Designing an antibody against the PH domain of Src kinase-associated phosphoprotein 1

The surface covered by this antibody Fv has two parts: a loop bearing two adjacent phenylalanines, and a patch of strands rich in lysine and arginine. It belongs to the PH domain of Src kinase-associated phosphoprotein 1 from Takifugu rubripes. Nothing here has been measured; all structures and outcomes are computed predictions.

Target sequence: NVLKQGYLEKKRKDHSFFGSEWQKRWCVLNNLVFYYFGSDKDKQQKGSFYISDYSVQLVTNLRKDSRKTSCFEFFAPGRRPFQFTAGSPQEAKEWVDQIKIVLR

Starting antibody: VH: QVQLVQSGAEVKKPGSSVKVSCKASGYTFTKSAISWVRQAPGQGLEYLGIIRPKNGKTNYNEKFKGRVTITADKSTSTAYMELSSLRSEDTAVYYCARGELDKDGYPLGFTVWGQGTMVTVSS VL: DVVMTQSPLSLPVTLGQPASISCRSSQSVVTDEGESLLYWFQQRPGQSPRRLIYKASNRASGVPDRFSGSGSGTDFTLKISRVEAEDVGVYYCMQAGYIEDTFGQGTKLEIK

This is the structural model for those sequences.
Amino acid sequence: NVLKQGYLEKKRKDHSFFGSEWQKRWCVLNNLVFYYFGSDKDKQQKGSFYISDYSVQLVTNLRKDSRKTSCFEFFAPGRRPFQFTAGSPQEAKEWVDQIKIVLR
Amino acid sequence: QVQLVQSGAEVKKPGSSVKVSCKASGYTFTKSAISWVRQAPGQGLEYLGIIRPKNGKTNYNEKFKGRVTITADKSTSTAYMELSSLRSEDTAVYYCARGELDKDGYPLGFTVWGQGTMVTVSS
Amino acid sequence: DVVMTQSPLSLPVTLGQPASISCRSSQSVVTDEGESLLYWFQQRPGQSPRRLIYKASNRASGVPDRFSGSGSGTDFTLKISRVEAEDVGVYYCMQAGYIEDTFGQGTKLEIK
């Protein structure tokens, strides 16, 4: 059951310089799984993870530009973080609030 | 039609500097990167560095850091590469190339290359 | 630094016969989303390089279908199914998975 969906920018985890540090992804929270796709028209996901393995928080240290207050992350000790920029600070808060509700 | 047109050949003395220009046309200059690659006579391709004209961010091959400077002028859609403290080993053809991204933000490689600029360094 | 090693460095081929060029990276050039950031370029005598293959296996526009790329991880191959006279030149692989792009040494293809 889809609980929230929308475009976010996902921070790259690889070491590539070339290209955008932030990649546009269509994100879907379906029950306890967070999926991300190249676009809302793509049938095949780029990846997914169980949100139950993570905590979620707003963050301000991932960008230097005007969108620094629009970021949030999933984090857990010993696991790779998943880091996102929303379209606005309010949208980032909406994502975090929805995720926290699901994790309760 | 996408084109990258470079400035003409240069003959330089050791210790001097050279600045090569690369004028882009046929696409939105700020939506792609410009990379610089050189080729010494009879040798392979060697990456020098890259610039994103949108924000001016650069990355340089560590071998050339301190000697190479890459800039872009958005108003003229032109990128520049300046190499200082020239040595005879810097004799090469210098190319600019357009670096594009796919819809997912991954490199498509160098999709268009300039015609090359021969720089000869001799005493 | 990621070292790209091509073999062979010189490749004499009879017209109409297949050709194969190997490129090996010292580190994986595959992203955490499975994209292979490996590229092939052709440089004909006296010309600028041109892109043949992007992301390991995708042919660039205008490149004949006799060219194909394959491989993953650290080992990649460019194949020409039937070599033509116009294929003479030097072929370079390049990786773009790390901070600095790096090229292989080049493979000179000649008609024997």

Numbering is sequential along each chain. Antibody residues are marked heavy or light, and all others belong to the target.

At the start, heavy I50, heavy N59, heavy P107 and light I99 gather around the target's F17 and F18. In CDR-L1, light D32, light E33 and light E35 make salt bridges that together engage K10, R25, K46 and R80. In CDR-H3, heavy K103 pairs with D42, and heavy D104 with R25 and K46. Each variant is built on and compared with the parent sequence, the best design so far.

1. G to F at heavy position 99, with A to H at light position 96, sharply lowers predicted affinity. In the parent sequence, heavy G99 grazes F18 and the backbone of light A96 hydrogen-bonds to S16. The variant has no reliable placement on the target, perhaps because added bulk crowds this loop. Neither edit is kept.

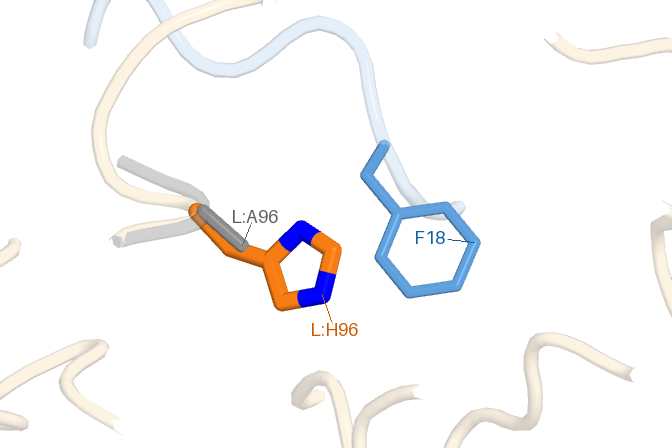
Light A96H overlaid on the parent pose near target F18, with the old side chain gray, the new one orange and the target blue. The close-ups each come from a single predicted structure, whose polar contacts are dashed; the text counts only contacts that most of the models share.

2. With N to D at heavy position 55 and A to T at light position 96, predicted affinity rises. Light T96, in CDR-L3, keeps the backbone bond to S16 and adds packing against F18, while heavy 55 has no consistent contact before or after. Elsewhere, light D32 gains a salt bridge to K10 and heavy D104 loses its bridge to R25. Threonine's extra reach plausibly helps, though its effect is not isolated. This becomes the parent sequence.

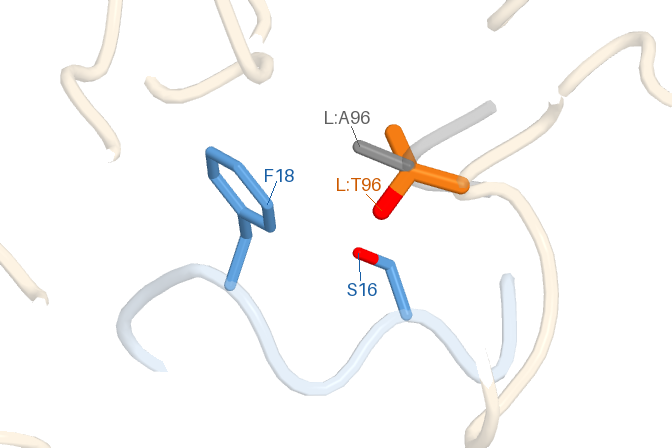
Light A96T beside target S16 and F18.

3. A variant with G to D at heavy position 109 and F to R at heavy position 110 scores far below the parent sequence. Before the edits, heavy G109 brushes F18 and heavy F110 rests against it; afterward, no dependable complex emerges. Burying charges beside a nonpolar ring is costly, which may explain the drop. Both edits are discarded.

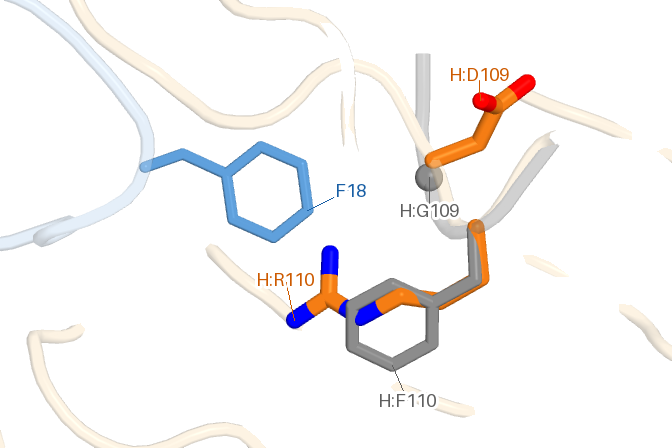
Heavy G109D and F110R overlaid on the parent pose at target F18.

4. G to K at heavy position 99 comes with D to R at light position 32, and predicted affinity falls steeply. Light D32 bridges to K10 and R80, which arginine would probably repel. Lysine puts a long, charged chain where heavy G99 just reaches F18. Either could explain why the binding mode becomes uncertain, and the parent sequence stands.

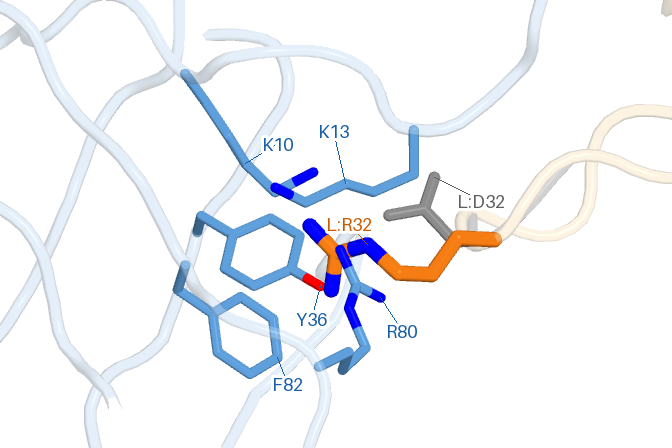
Light D32R overlaid on the parent pose among target K10, K13 and R80.

5. After E to R at light position 33 and T to N at light position 96, predicted affinity is much lower. Light E33 pairs with K10 and R25 and lies against Y36 and K46, so reversing its charge likely brings repulsion. Asparagine also lacks the methyl group that threonine can offer F18. The variant cannot be placed reliably and is dropped.

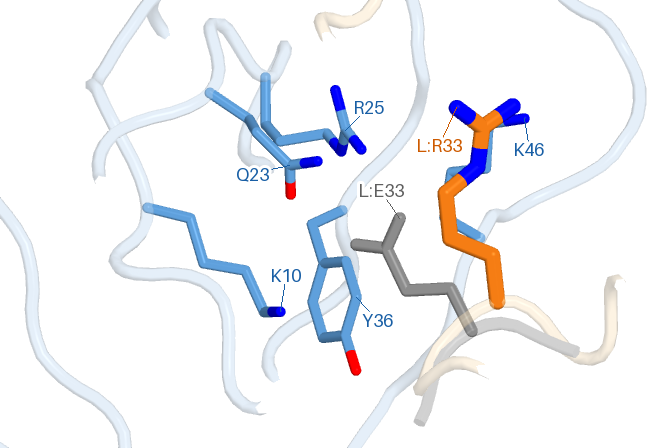
Light E33R overlaid on the parent pose near target K10, R25, Y36 and K46.

6. Combining L to T at heavy position 108 with G to P at heavy position 109 greatly lowers predicted affinity. Heavy L108 has no regular target partner and heavy G109 only skims F18, so lost contacts hardly explain the absence of a credible complex. Proline may forbid a CDR-H3 shape that glycine allows. The parent sequence is retained.

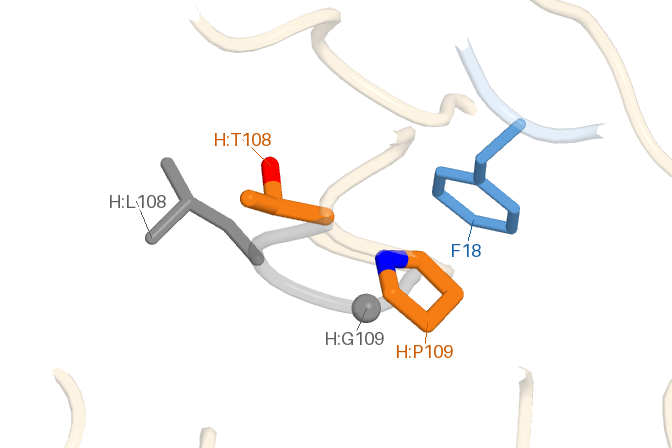
Heavy L108T and G109P overlaid on the parent pose by target F18.

7. The edits are E to M at light position 33 and D to W at light position 101; the variant scores far below the parent sequence. Methionine cannot replace the salt bridges to K10 and R25, and tryptophan may be too large where light D101 lightly touches F18. The new contacts are too uncertain to read, and neither edit survives.

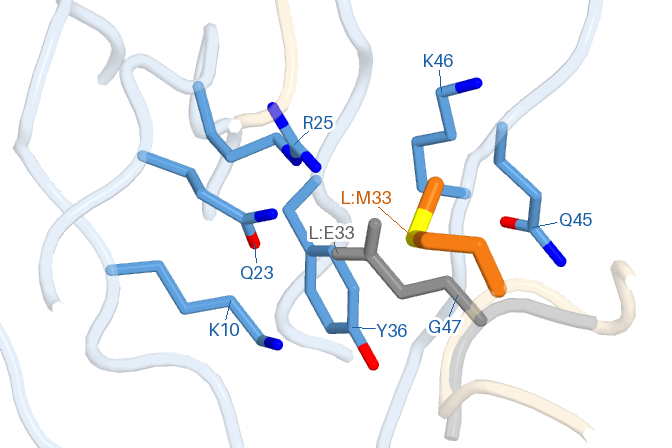
Light E33M overlaid on the parent pose, facing target K10, R25, Y36 and K46.

8. With N to P at heavy position 59 and T to Y at light position 96, predicted affinity is higher. Heavy P59, in CDR-H2, meets F17 as asparagine does, but with a less polar surface. Light Y96 gives up the S16 bond and contacts both F17 and F18, while heavy Y47 replaces heavy I50 against F17. Better burial of the rings may account for the gain. Both edits enter the parent sequence.

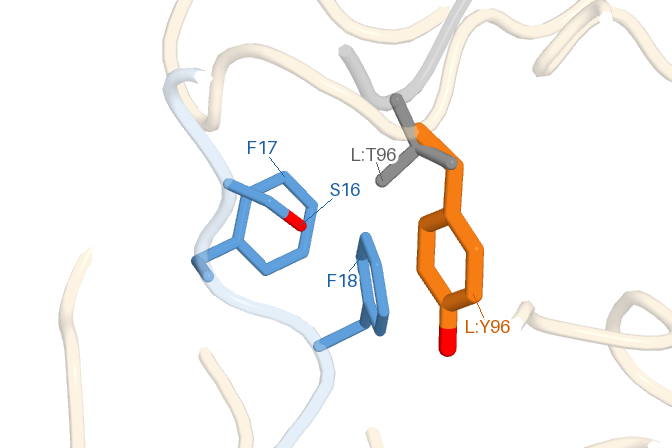
Light T96Y with target S16, F17 and F18.

9. D to E at light position 32 and E to A at light position 33 bring a large fall in predicted affinity. In the parent sequence both residues pair with K10, and light E33 also engages R25, Y36 and K46. The first edit preserves charge but lengthens the side chain; the second removes charge and reach, making it the likelier cause. No clear binding mode remains, and both are rejected.

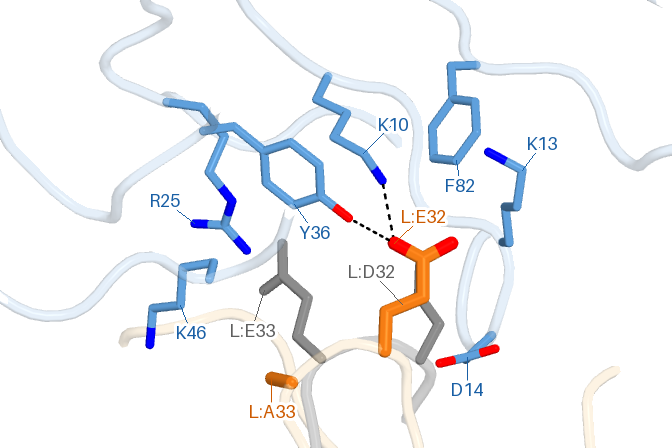
Light D32E and E33A near target K10, K13, R25 and K46.

10. When Y to L at heavy position 106 joins P to G at heavy position 107, predicted affinity falls sharply. Heavy Y106 skirts D14, F18, Q23 and R25, and heavy P107 sits against F18. The variant lacks a trustworthy placement, possibly because glycine removes that packing and loosens CDR-H3, though losing the tyrosine may also matter. Nothing is carried forward.

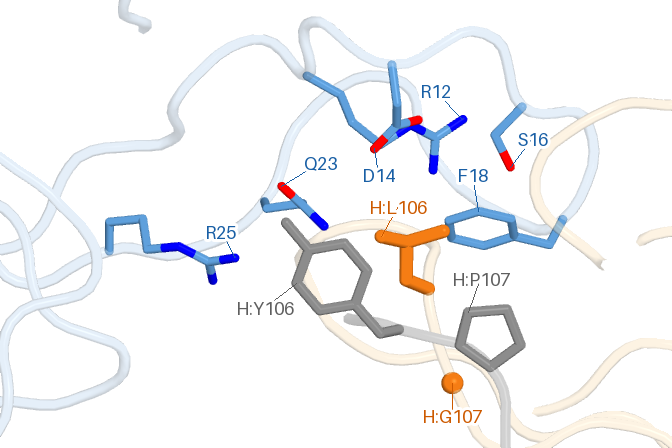
Heavy Y106L and P107G overlaid on the parent pose beside target D14, F18, Q23 and R25.

11. L to A at heavy position 101, paired with I to L at light position 99, scores below the parent sequence. The new residues still touch F18 and F17, respectively. Heavy R52 loses its hold on G19 and heavy Y47 leaves F17, but heavy I50 and heavy K57 reach F17 and heavy D104 regains R25. These mixed changes offer no clear explanation, and the edits are set aside.

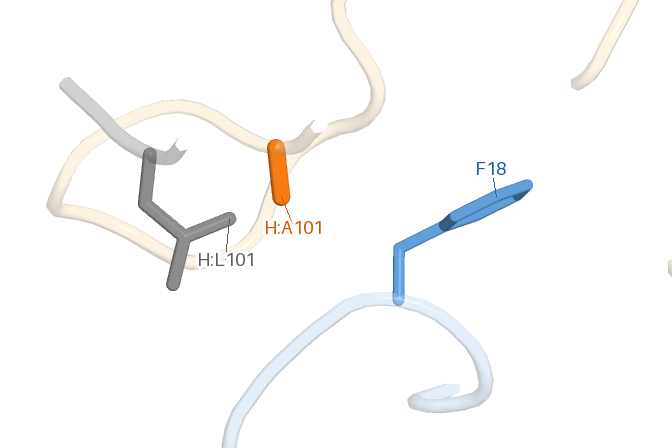
Heavy L101A next to target F18.

12. With Y to E at heavy position 106 and G to P at light position 97, predicted affinity is far lower. Yet heavy E106 turns glancing contacts into salt bridges with R12 and R25 and a hydrogen bond to Q23. Light 97, formerly brushing H15, S16 and F17, now grazes only H15. Heavy P107 comes away from F18, and heavy Y47 shifts from F17 to F18. Disturbance around the rings may outweigh the new bridges; the parent sequence stays.

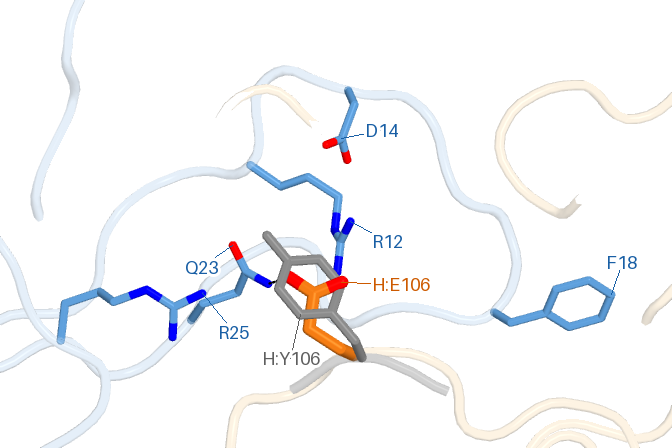
Heavy Y106E among target R12, Q23 and R25.

13. Y back to T at light position 96, together with D to A at light position 101, raises predicted affinity. Light T96 trades contact with F17 for the backbone bond to S16 and still touches F18. Light A101 packs against F18, where aspartate has no lasting contact, so a small nonpolar group may suit this spot better. Heavy Y47 also moves to F18, and heavy G105 gains a backbone bond to S20. The pair is adopted as the parent sequence.

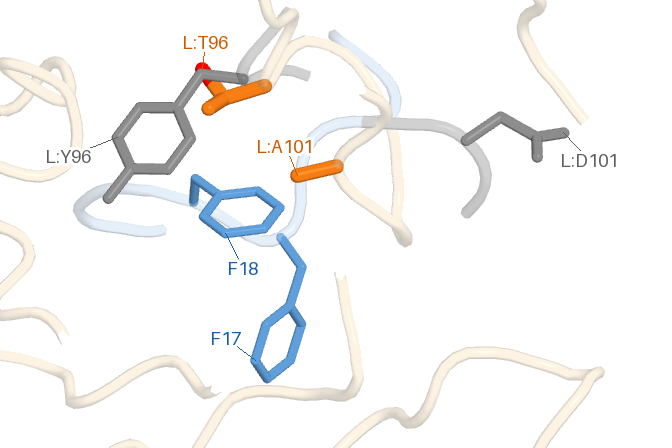
Light Y96T and D101A with target F17 and F18.

14. P back to N at heavy position 59 and T to G at light position 96 leave predicted affinity lower. Heavy N59 fails to keep proline's contact with F17. Light G96 retains the S16 backbone bond but has no side chain to lay against F18. Other residues rearrange around the rings, apparently without compensating, and the edits are not kept.

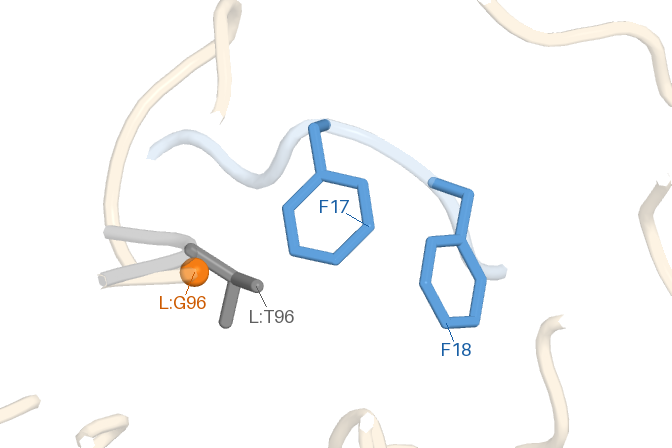
Light T96G near target F17 and F18.

15. Carrying G to T at heavy position 105 and T to Y at light position 96, this variant scores far below the parent sequence. The old residues make backbone bonds to S20 and S16, respectively; the new ones cannot be located with confidence. Since light Y96 is tolerated in variant 8, suspicion falls on the loss of glycine, although tyrosine may fit differently alongside light A101. Both edits are dropped.

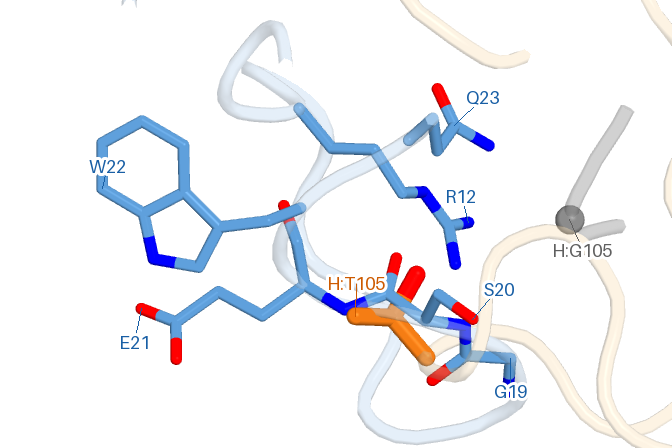
Heavy G105T overlaid on the parent pose by target G19, S20 and Q23.

The best design is variant 13, whose predicted affinity is far higher than that of the starting antibody and whose interface is confidently modelled. It carries N to D at heavy position 55, N to P at heavy position 59, A to T at light position 96 and D to A at light position 101.

Final antibody: VH: QVQLVQSGAEVKKPGSSVKVSCKASGYTFTKSAISWVRQAPGQGLEYLGIIRPKDGKTPYNEKFKGRVTITADKSTSTAYMELSSLRSEDTAVYYCARGELDKDGYPLGFTVWGQGTMVTVSS VL: DVVMTQSPLSLPVTLGQPASISCRSSQSVVTDEGESLLYWFQQRPGQSPRRLIYKASNRASGVPDRFSGSGSGTDFTLKISRVEAEDVGVYYCMQTGYIEATFGQGTKLEIK

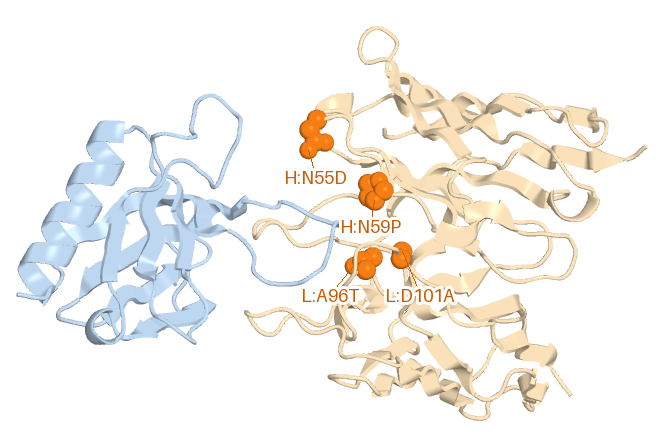
The final complex, with the target pale blue, the antibody pale orange and side chains that differ from the start as orange spheres.

The predictions favor a close, largely nonpolar enclosure for the two phenylalanines. Heavy I50, heavy R52, heavy K57 and heavy P59 cover F17, while heavy Y47, heavy I50, heavy P107, heavy F110, light T96 and light A101 surround F18. Proline at heavy 59, threonine or in some settings tyrosine at light 96, and alanine at light 101 appear suitable, although every edit comes with a partner and none has individual credit.

Against the basic patch, the predictions favor keeping the acidic side chains at light 32 and light 33, with light E35 and heavy D104 supplying further salt bridges. They argue against reversing or removing the charges at light 32 and light 33, crowding F18 with new bulky or charged groups from heavy 99, heavy 109 or heavy 110, and replacing the CDR-H3 glycines and proline. Extra salt bridges do not guarantee higher predicted affinity when the packing around F17 and F18 is disturbed.